The target is the core-binding (CB) domain-containing protein from Eubacteriales.

Target sequence: MYEKYFNKLREECLIRNRSSRTADTYINNIRHFMKWTGYKSMEDLSLQDARSFILEKRNSGLSSATCNFYNSSICFLYKHILHIP

Starting minibinder: SKTRQALDAVEEAMHDTLDQIQSLLMAGSSPKNKAAVKALDKLMGELAKAKQALMAELGLTDEDVED

A model of the two together, with the target as the first chain:
């Protein structure tokens, strides 16, 4: 169950003066990422999980702009919600 | 200002475009979905270029916009 983390993410976006639409986009990207991990708990996420996901998106032929947006969503989760450097 | 309003509109379009890409990727990898993703991904690239040009005109960096 991820709702606790998504609620914190919405709050953190609000604190940083980002729109609710930005939060929705981040949450959608993070749901996709979690599905890709096989629905790991947030506590089990590793830096390698994030790196492998982004590498897969870059290797799939998606543009740098799109990959950077996915990366921003995941970096926001790791840095501000999970506190992983 | 008119330039700042244009920057905000470009950023909004980038969010909308990414949401559509994500929805298509989750719906599956049919030839139709792959073509739509490719077109939207190209649009994302053009929007990113417009964003950088508008930020340069405003004298902004990524840190200024993210706050």
């Amino acid at each position: 169950m991820y709702e606790k983390y998504f609620n914190k993410l919405r709050e953190e976006c609000l604190i940083r003066n980002r729109s609710s639409r930005t939060a929705d986009t981040y949450i959608n990207n993070i749901r996709h990422f979690m599905k890709w991990t096989g629905y790991k708990s947030m506590e089990d996420l590793s830096l390698q999980d994030a790196r492998s996901f982004i590498l897969e998106k870059r290797n799939s032929g998606l543009s740098s702009a799109t990959c950077n947006f996915y990366n921003s969503s995941i970096c926001f989760l790791y840095k501000h919600i999970l506190h992983i450097p | 200002s008119k330039t700042r309003q244009a920057l905000d509109a470009v950023e909004e379009a980038m969010h909308d475009t990414l949401d559509q890409i994500q929805s298509l990727l989750m719906a599956g990898s049919s030839p139709k979905n792959k073509a739509a993703v490719k077109a939207l991904d190209k649009l994302m690239g053009e929007l990113a270029k417009a964003k950088q040009a508008l930020m340069a005109e405003l004298g902004l960096t990524d840190e200024d916009v993210e706050d």

Every structure and outcome here is a computed prediction, and none is a laboratory measurement.

## Round 1: L18→M

Binder L18, in the first helix, rests against target F69. With L18→M, predicted binding is far stronger, and this variant becomes the baseline, the design on which further substitutions are made and judged.

Methionine keeps target F69 and also reaches T25, N29, T66 and Y70. Nearby, binder I21, Q22 and L25 gain contact with target T66, N28 and Y70, respectively, although Q22 loses its hydrogen bond to Y70. The longer, unbranched chain probably fills space that leucine cannot reach.

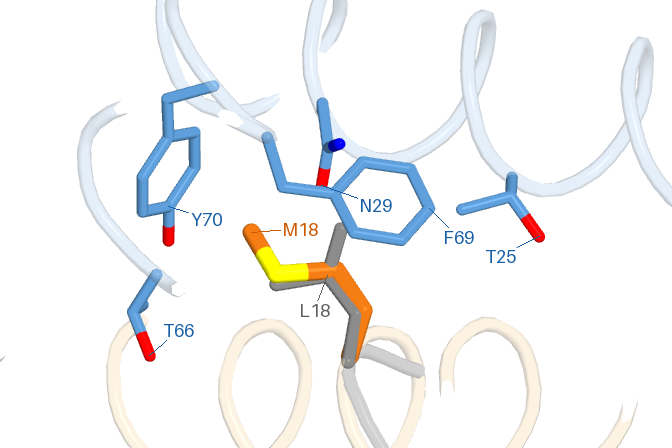
L18→M beside target T25, N29, T66, F69 and Y70, with the old side chain gray, the new one orange and target residues blue. Throughout, dashed lines are the polar contacts of just the one model drawn; only those that persist from model to model count as bonds in the text.

## Round 2: D41→L

In the second helix, binder D41 lies against target L62 and S63 and hydrogen-bonds to T66 and to both the side chain and backbone of S63. Predicted affinity is far lower with D41→L, so the baseline stands.

The variant has no reliable modelled placement. Leucine is close to aspartate in size, but its side chain cannot accept hydrogen bonds, which is the likely problem.

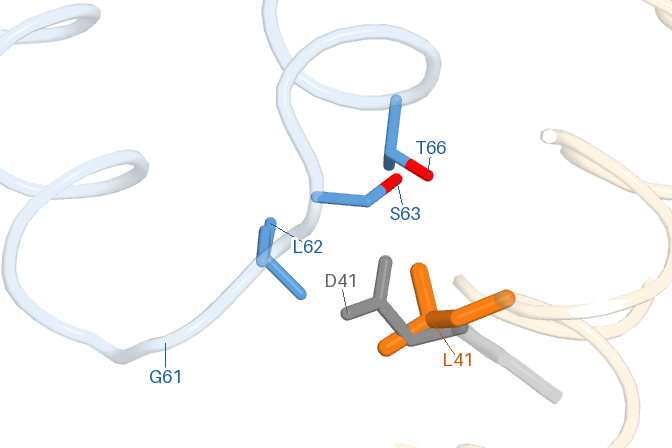
D41→L with target G61, L62, S63 and T66.

## Round 3: D67→P

The binder's last residue, D67, sits in a loop and only grazes target R16 and R18. D67→P gives higher predicted affinity and is carried forward.

Proline settles against target Y26 and S72, while binder E66 trades a backbone hydrogen bond to target R18 for a hydrogen bond to target T22. The ring may restrain the tail and offer a small nonpolar surface for packing.

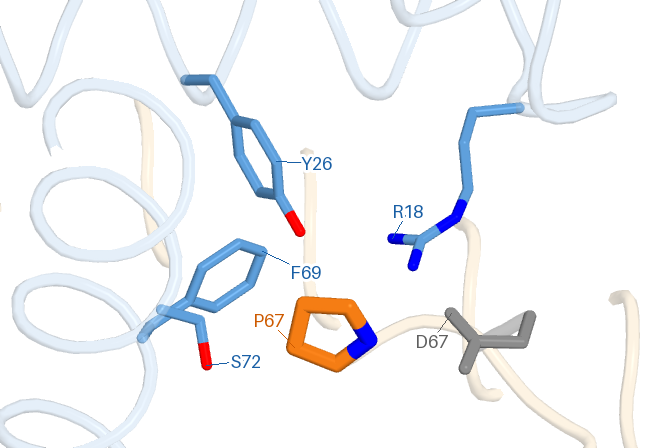
D67→P near target R18, Y26, F69 and S72, with the old binder overlaid on the new pose.

## Round 4: M18→T

Binder M18 spans target T25, N29, T66, F69 and Y70. M18→T makes predicted binding much weaker, and methionine stays.

Threonine touches only target F69. Binder M44 also loses target T66, and binder P67 loses target Y26. New contacts from binder M14 to target F69 and from binder E66 to target R18 do not compensate. A short, branched side chain apparently leaves the space unfilled.

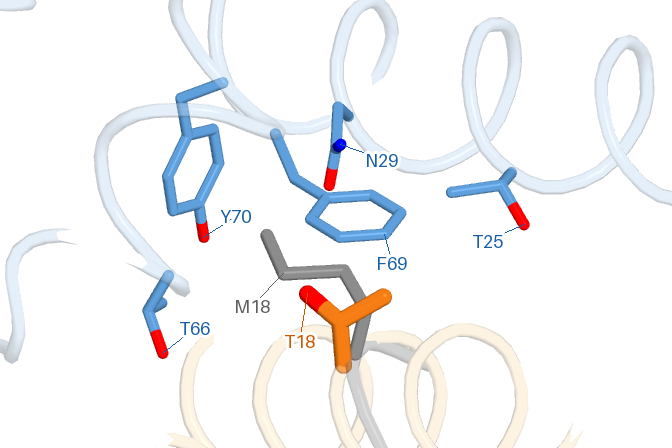
M18→T among target T25, N29, T66, F69 and Y70.

## Round 5: Q22→S and D41→F

Binder Q22 lies against target N28 and H32, while binder D41 hydrogen-bonds to target S63 and T66. Together, Q22→S and D41→F give far lower predicted affinity, and neither is kept.

No dependable bound arrangement emerges. Losing the aspartate's hydrogen bonds could be enough, as round 2 suggests, but the effect of the serine cannot be separated out.

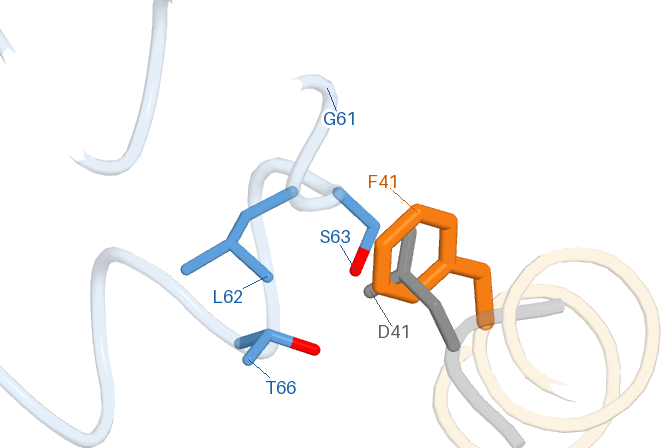
D41→F with target G61, L62, S63 and T66.

## Round 6: L25→V

Binder L25, in the first helix, touches target H32 and Y70. Predicted binding is weaker after L25→V, so leucine remains.

Valine keeps target H32 but misses Y70, and binder I21 loses target T66. Binder Q22 gains hydrogen bonds to target H32, Y70 and the N28 backbone, yet these seem not to repay the packing lost with the shorter side chain.

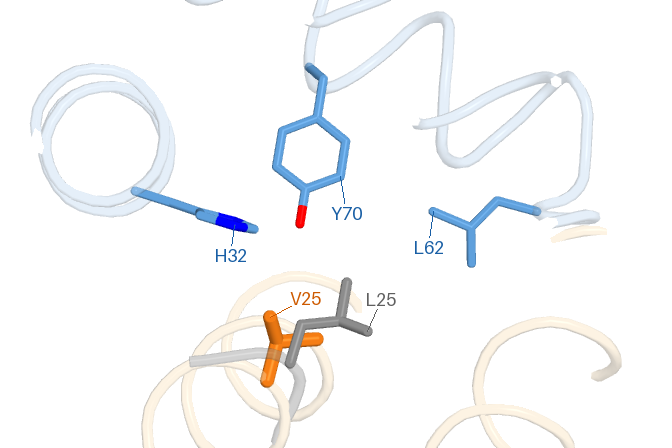
L25→V beside target H32, L62 and Y70.

## Round 7: E66→S

In the binder's tail, E66 contacts target R18 and hydrogen-bonds to target T22 and the S19 backbone. E66→S leaves predicted affinity about the same and is not adopted.

Serine only brushes target R18 and T22. The glutamate's interactions probably add little, as is common where polar groups on a mobile tail can bond to water instead.

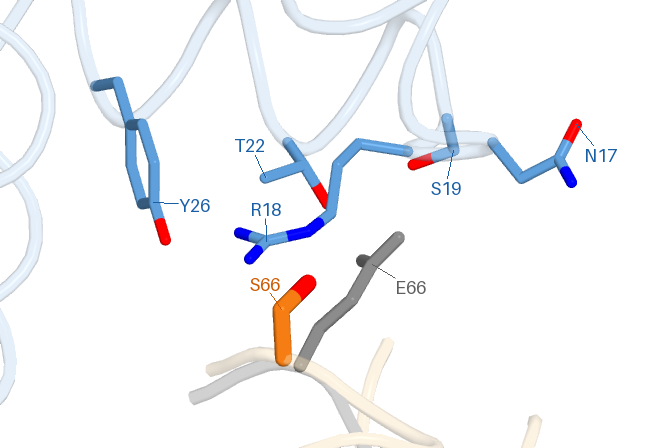
E66→S near target N17, R18, S19, T22 and Y26.

## Round 8: L25→P

The baseline's L25 sits against target H32 and Y70. With L25→P, predicted binding is far weaker, and the substitution is dropped.

Proline makes no consistent target contact. Binder I21, M26 and E66 lose their packing against target T66, H32 and R18, respectively, though binder Q22 and V65 gain hydrogen bonds. Lacking a backbone amide hydrogen, proline probably distorts the helix as well as removing leucine's packing.

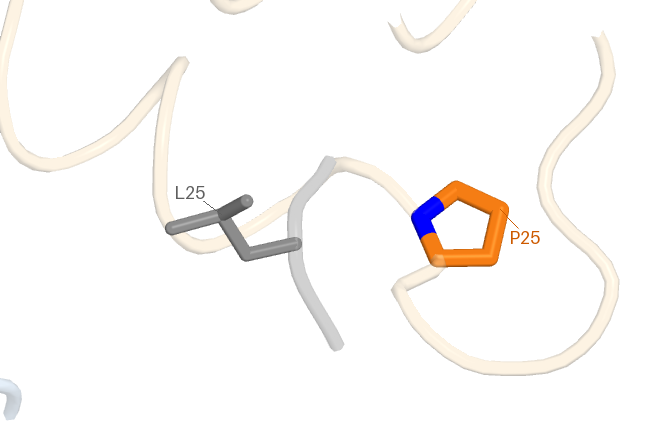
L25→P, with the old binder overlaid on the new pose.

## Round 9: M26→Y

Binder M26, also in the first helix, leans on target H32. M26→Y lowers predicted affinity, leaving the baseline as it is.

Tyrosine touches target R31, H32 and K35, and its backbone hydrogen-bonds to K35. In the tail, however, binder E66 loses its hydrogen bond to target T22, and binder P67 leaves target Y26. The bulky ring may shift the binder, but the contacts do not clearly explain the result.

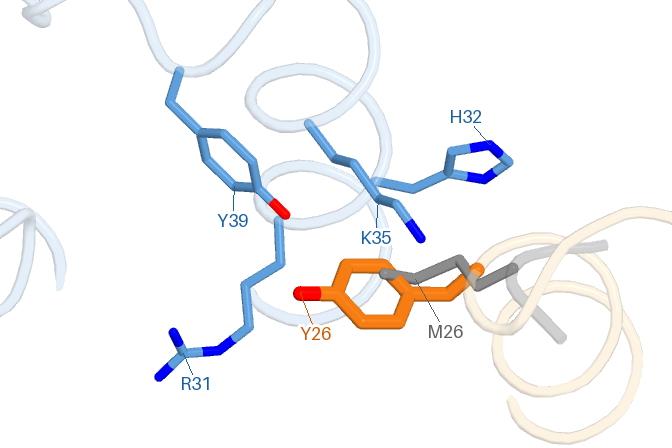
M26→Y beside target R31, H32, K35 and Y39.

## Round 10: E12→Q

Earlier in the first helix, binder E12 forms a salt bridge with target R21. Predicted binding is essentially unchanged by E12→Q, and glutamate is retained.

The neutral glutamine hardly meets the arginine. This salt bridge seems dispensable, perhaps because binder D16 can also pair with target R21.

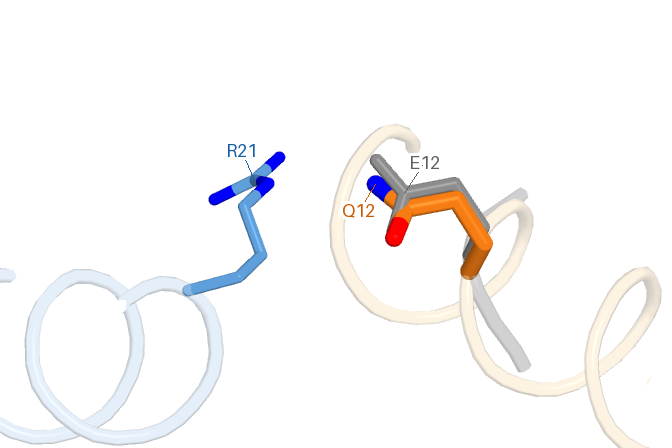
E12→Q next to target R21.

## Round 11: Q22→T

Binder Q22 rests on target N28 and H32. Q22→T makes predicted binding stronger and joins the baseline.

Threonine keeps the contact with target H32 and hydrogen-bonds to target N29 and Y70, although binder L25 loses its contact with Y70. A hydroxyl held close to the helix may suit these polar partners while giving up less freedom of movement than a long glutamine.

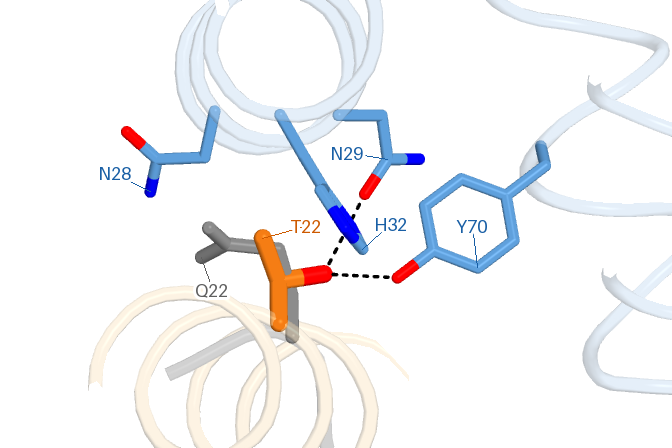
Q22→T among target N28, N29, H32 and Y70.

## Round 12: P67→Q

In the current baseline, binder P67 only skims target R18 and Y26. Predicted affinity holds about level with P67→Q, so proline stays.

Glutamine makes just a glancing contact with target R18. The proline's packing from round 3 has already faded, so there may be little left to lose.

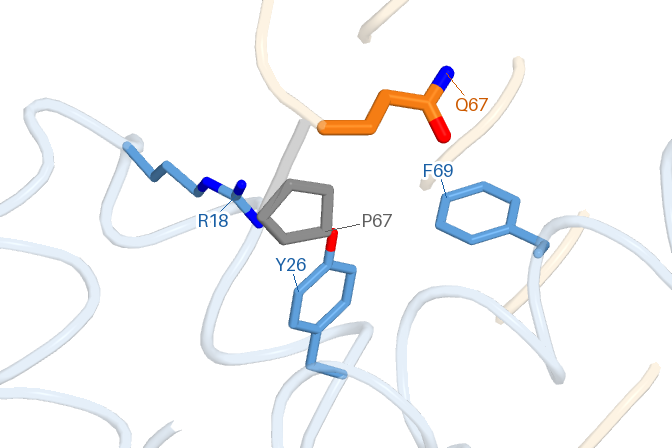
P67→Q near target R18, Y26 and F69, with the old binder overlaid on the new pose.

## Round 13: E11→K and M26→D

Binder E11, in the first helix, has no lasting target contact. Binder M26 now touches target H32 and K35, and its backbone hydrogen-bonds to K35. With E11→K and M26→D together, predicted affinity is higher, and both enter the baseline.

Binder D26 keeps the backbone bond, hydrogen-bonds to target H32 and forms a salt bridge with target K35. Binder K11 stays clear of the target, and binder T22 loses its bond to target N29. The new charge pair is the more visible explanation, but neither substitution is tested alone, and lysine could act through overall charge or helix stability.

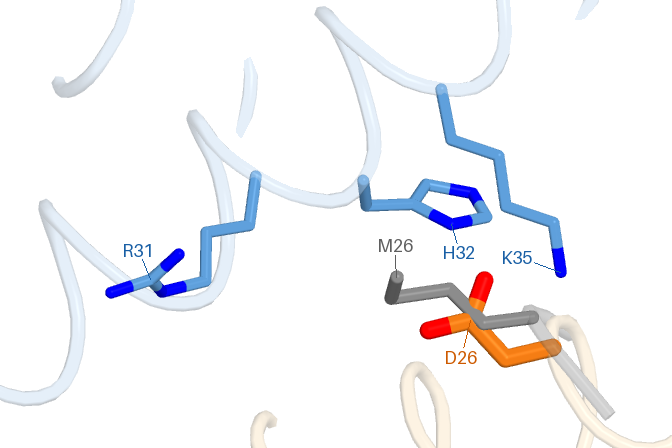
M26→D beside target R31, H32 and K35.

## Round 14: D41→W

Binder D41 still touches target L62 and hydrogen-bonds to target S63 and T66. D41→W yields much weaker predicted binding and is set aside.

Tryptophan lies across target G61, L62 and S63 but makes none of those hydrogen bonds. As with leucine and phenylalanine, nonpolar bulk appears unable to replace a carboxylate that accepts bonds from hydroxyls and backbone.

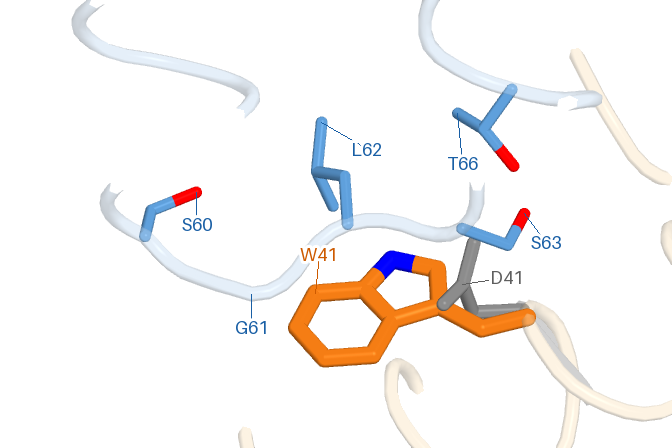
D41→W with target S60, G61, L62, S63 and T66.

## Round 15: E66→F

Binder E66 now lies against target R18 and forms a salt bridge with it. After E66→F, predicted affinity is much as before, and the baseline is unchanged.

Phenylalanine leaves the arginine for target F69. Aromatic packing may offset the lost charge pair, but the similar result with serine suggests that this position simply matters little.

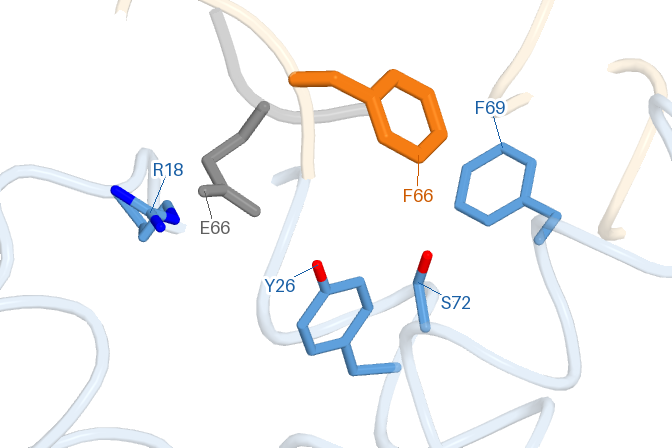
E66→F near target R18, Y26, F69 and S72.

## Round 16: E12→D

Binder E12 both touches target R21 and pairs with its charge. E12→D makes no appreciable difference to predicted binding and is not carried forward.

Aspartate keeps the negative charge but, being shorter, holds no stable contact with the target. As in round 10, the direct salt bridge appears optional.

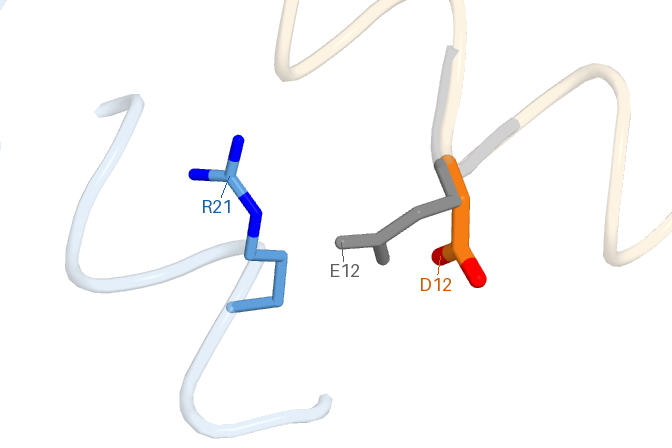
E12→D next to target R21.

## Round 17: M18→Q

Binder M18 remains nestled among target T25, N29, T66, F69 and Y70. Predicted affinity is about equal with M18→Q, and the baseline keeps methionine.

Glutamine touches target T25, N29 and F69 and adds a hydrogen bond to N29, which may offset the loss of T66 and Y70. It shares methionine's length and lack of branching near the backbone, so reach seems to matter more here than a purely nonpolar character.

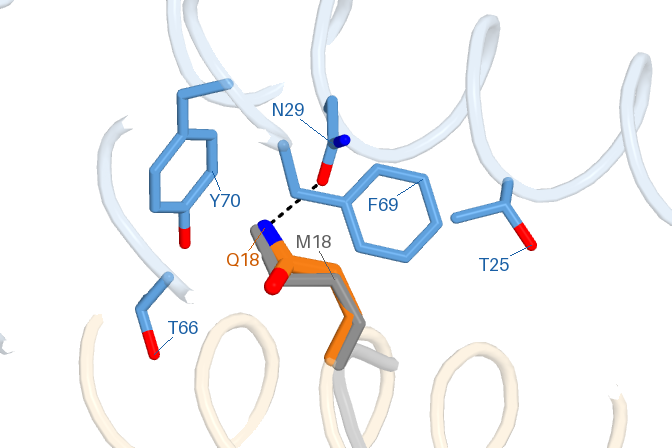
M18→Q among target T25, N29, T66, F69 and Y70.

## What the predictions favor

The best design of the series is the baseline from round 13, carrying E11→K, L18→M, Q22→T, M26→D and D67→P. Its predicted binding is far stronger than that of the starting design, and its interface is modelled with confidence.

Final sequence: SKTRQALDAVKEAMHDTMDQITSLLDAGSSPKNKAAVKALDKLMGELAKAKQALMAELGLTDEDVEP

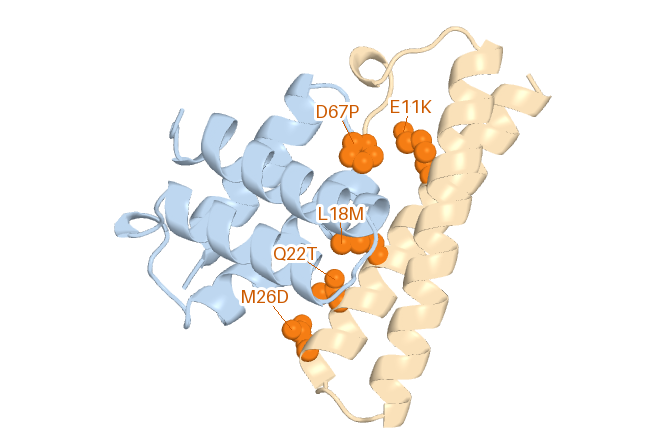
The final complex, with the target pale blue, the binder pale orange and the side chains that differ from the start as orange spheres.

The predictions favor a binder anchored at positions 18 and 41. Position 18 does best with a long, flexible side chain, methionine or glutamine, that extends past target F69 to T25 and N29; leucine and threonine fall short. Position 41 favors aspartate, hydrogen-bonded to target S63 and T66, and every variant with a nonpolar or aromatic residue there has far lower predicted affinity.

Around target H32, the favored binder residues are threonine at 22, whose hydroxyl reaches target Y70, and leucine rather than the shorter valine at 25. Aspartate at 26 complements target K35, though it is tested only alongside lysine at 11. Binder H15, D16, D19, I21 and M44 also contact the target, but they are never varied, so their importance is unknown.

Binder positions 12 and 66 tolerate the substitutions tried, and at 67 proline is preferred to aspartate, with glutamine later doing about as well. The changes to avoid, on these predictions, are shortening the side chain at 18 or 25, putting proline into the helix at 25, placing a bulky tyrosine at 26 and giving up the hydrogen bonds at 41.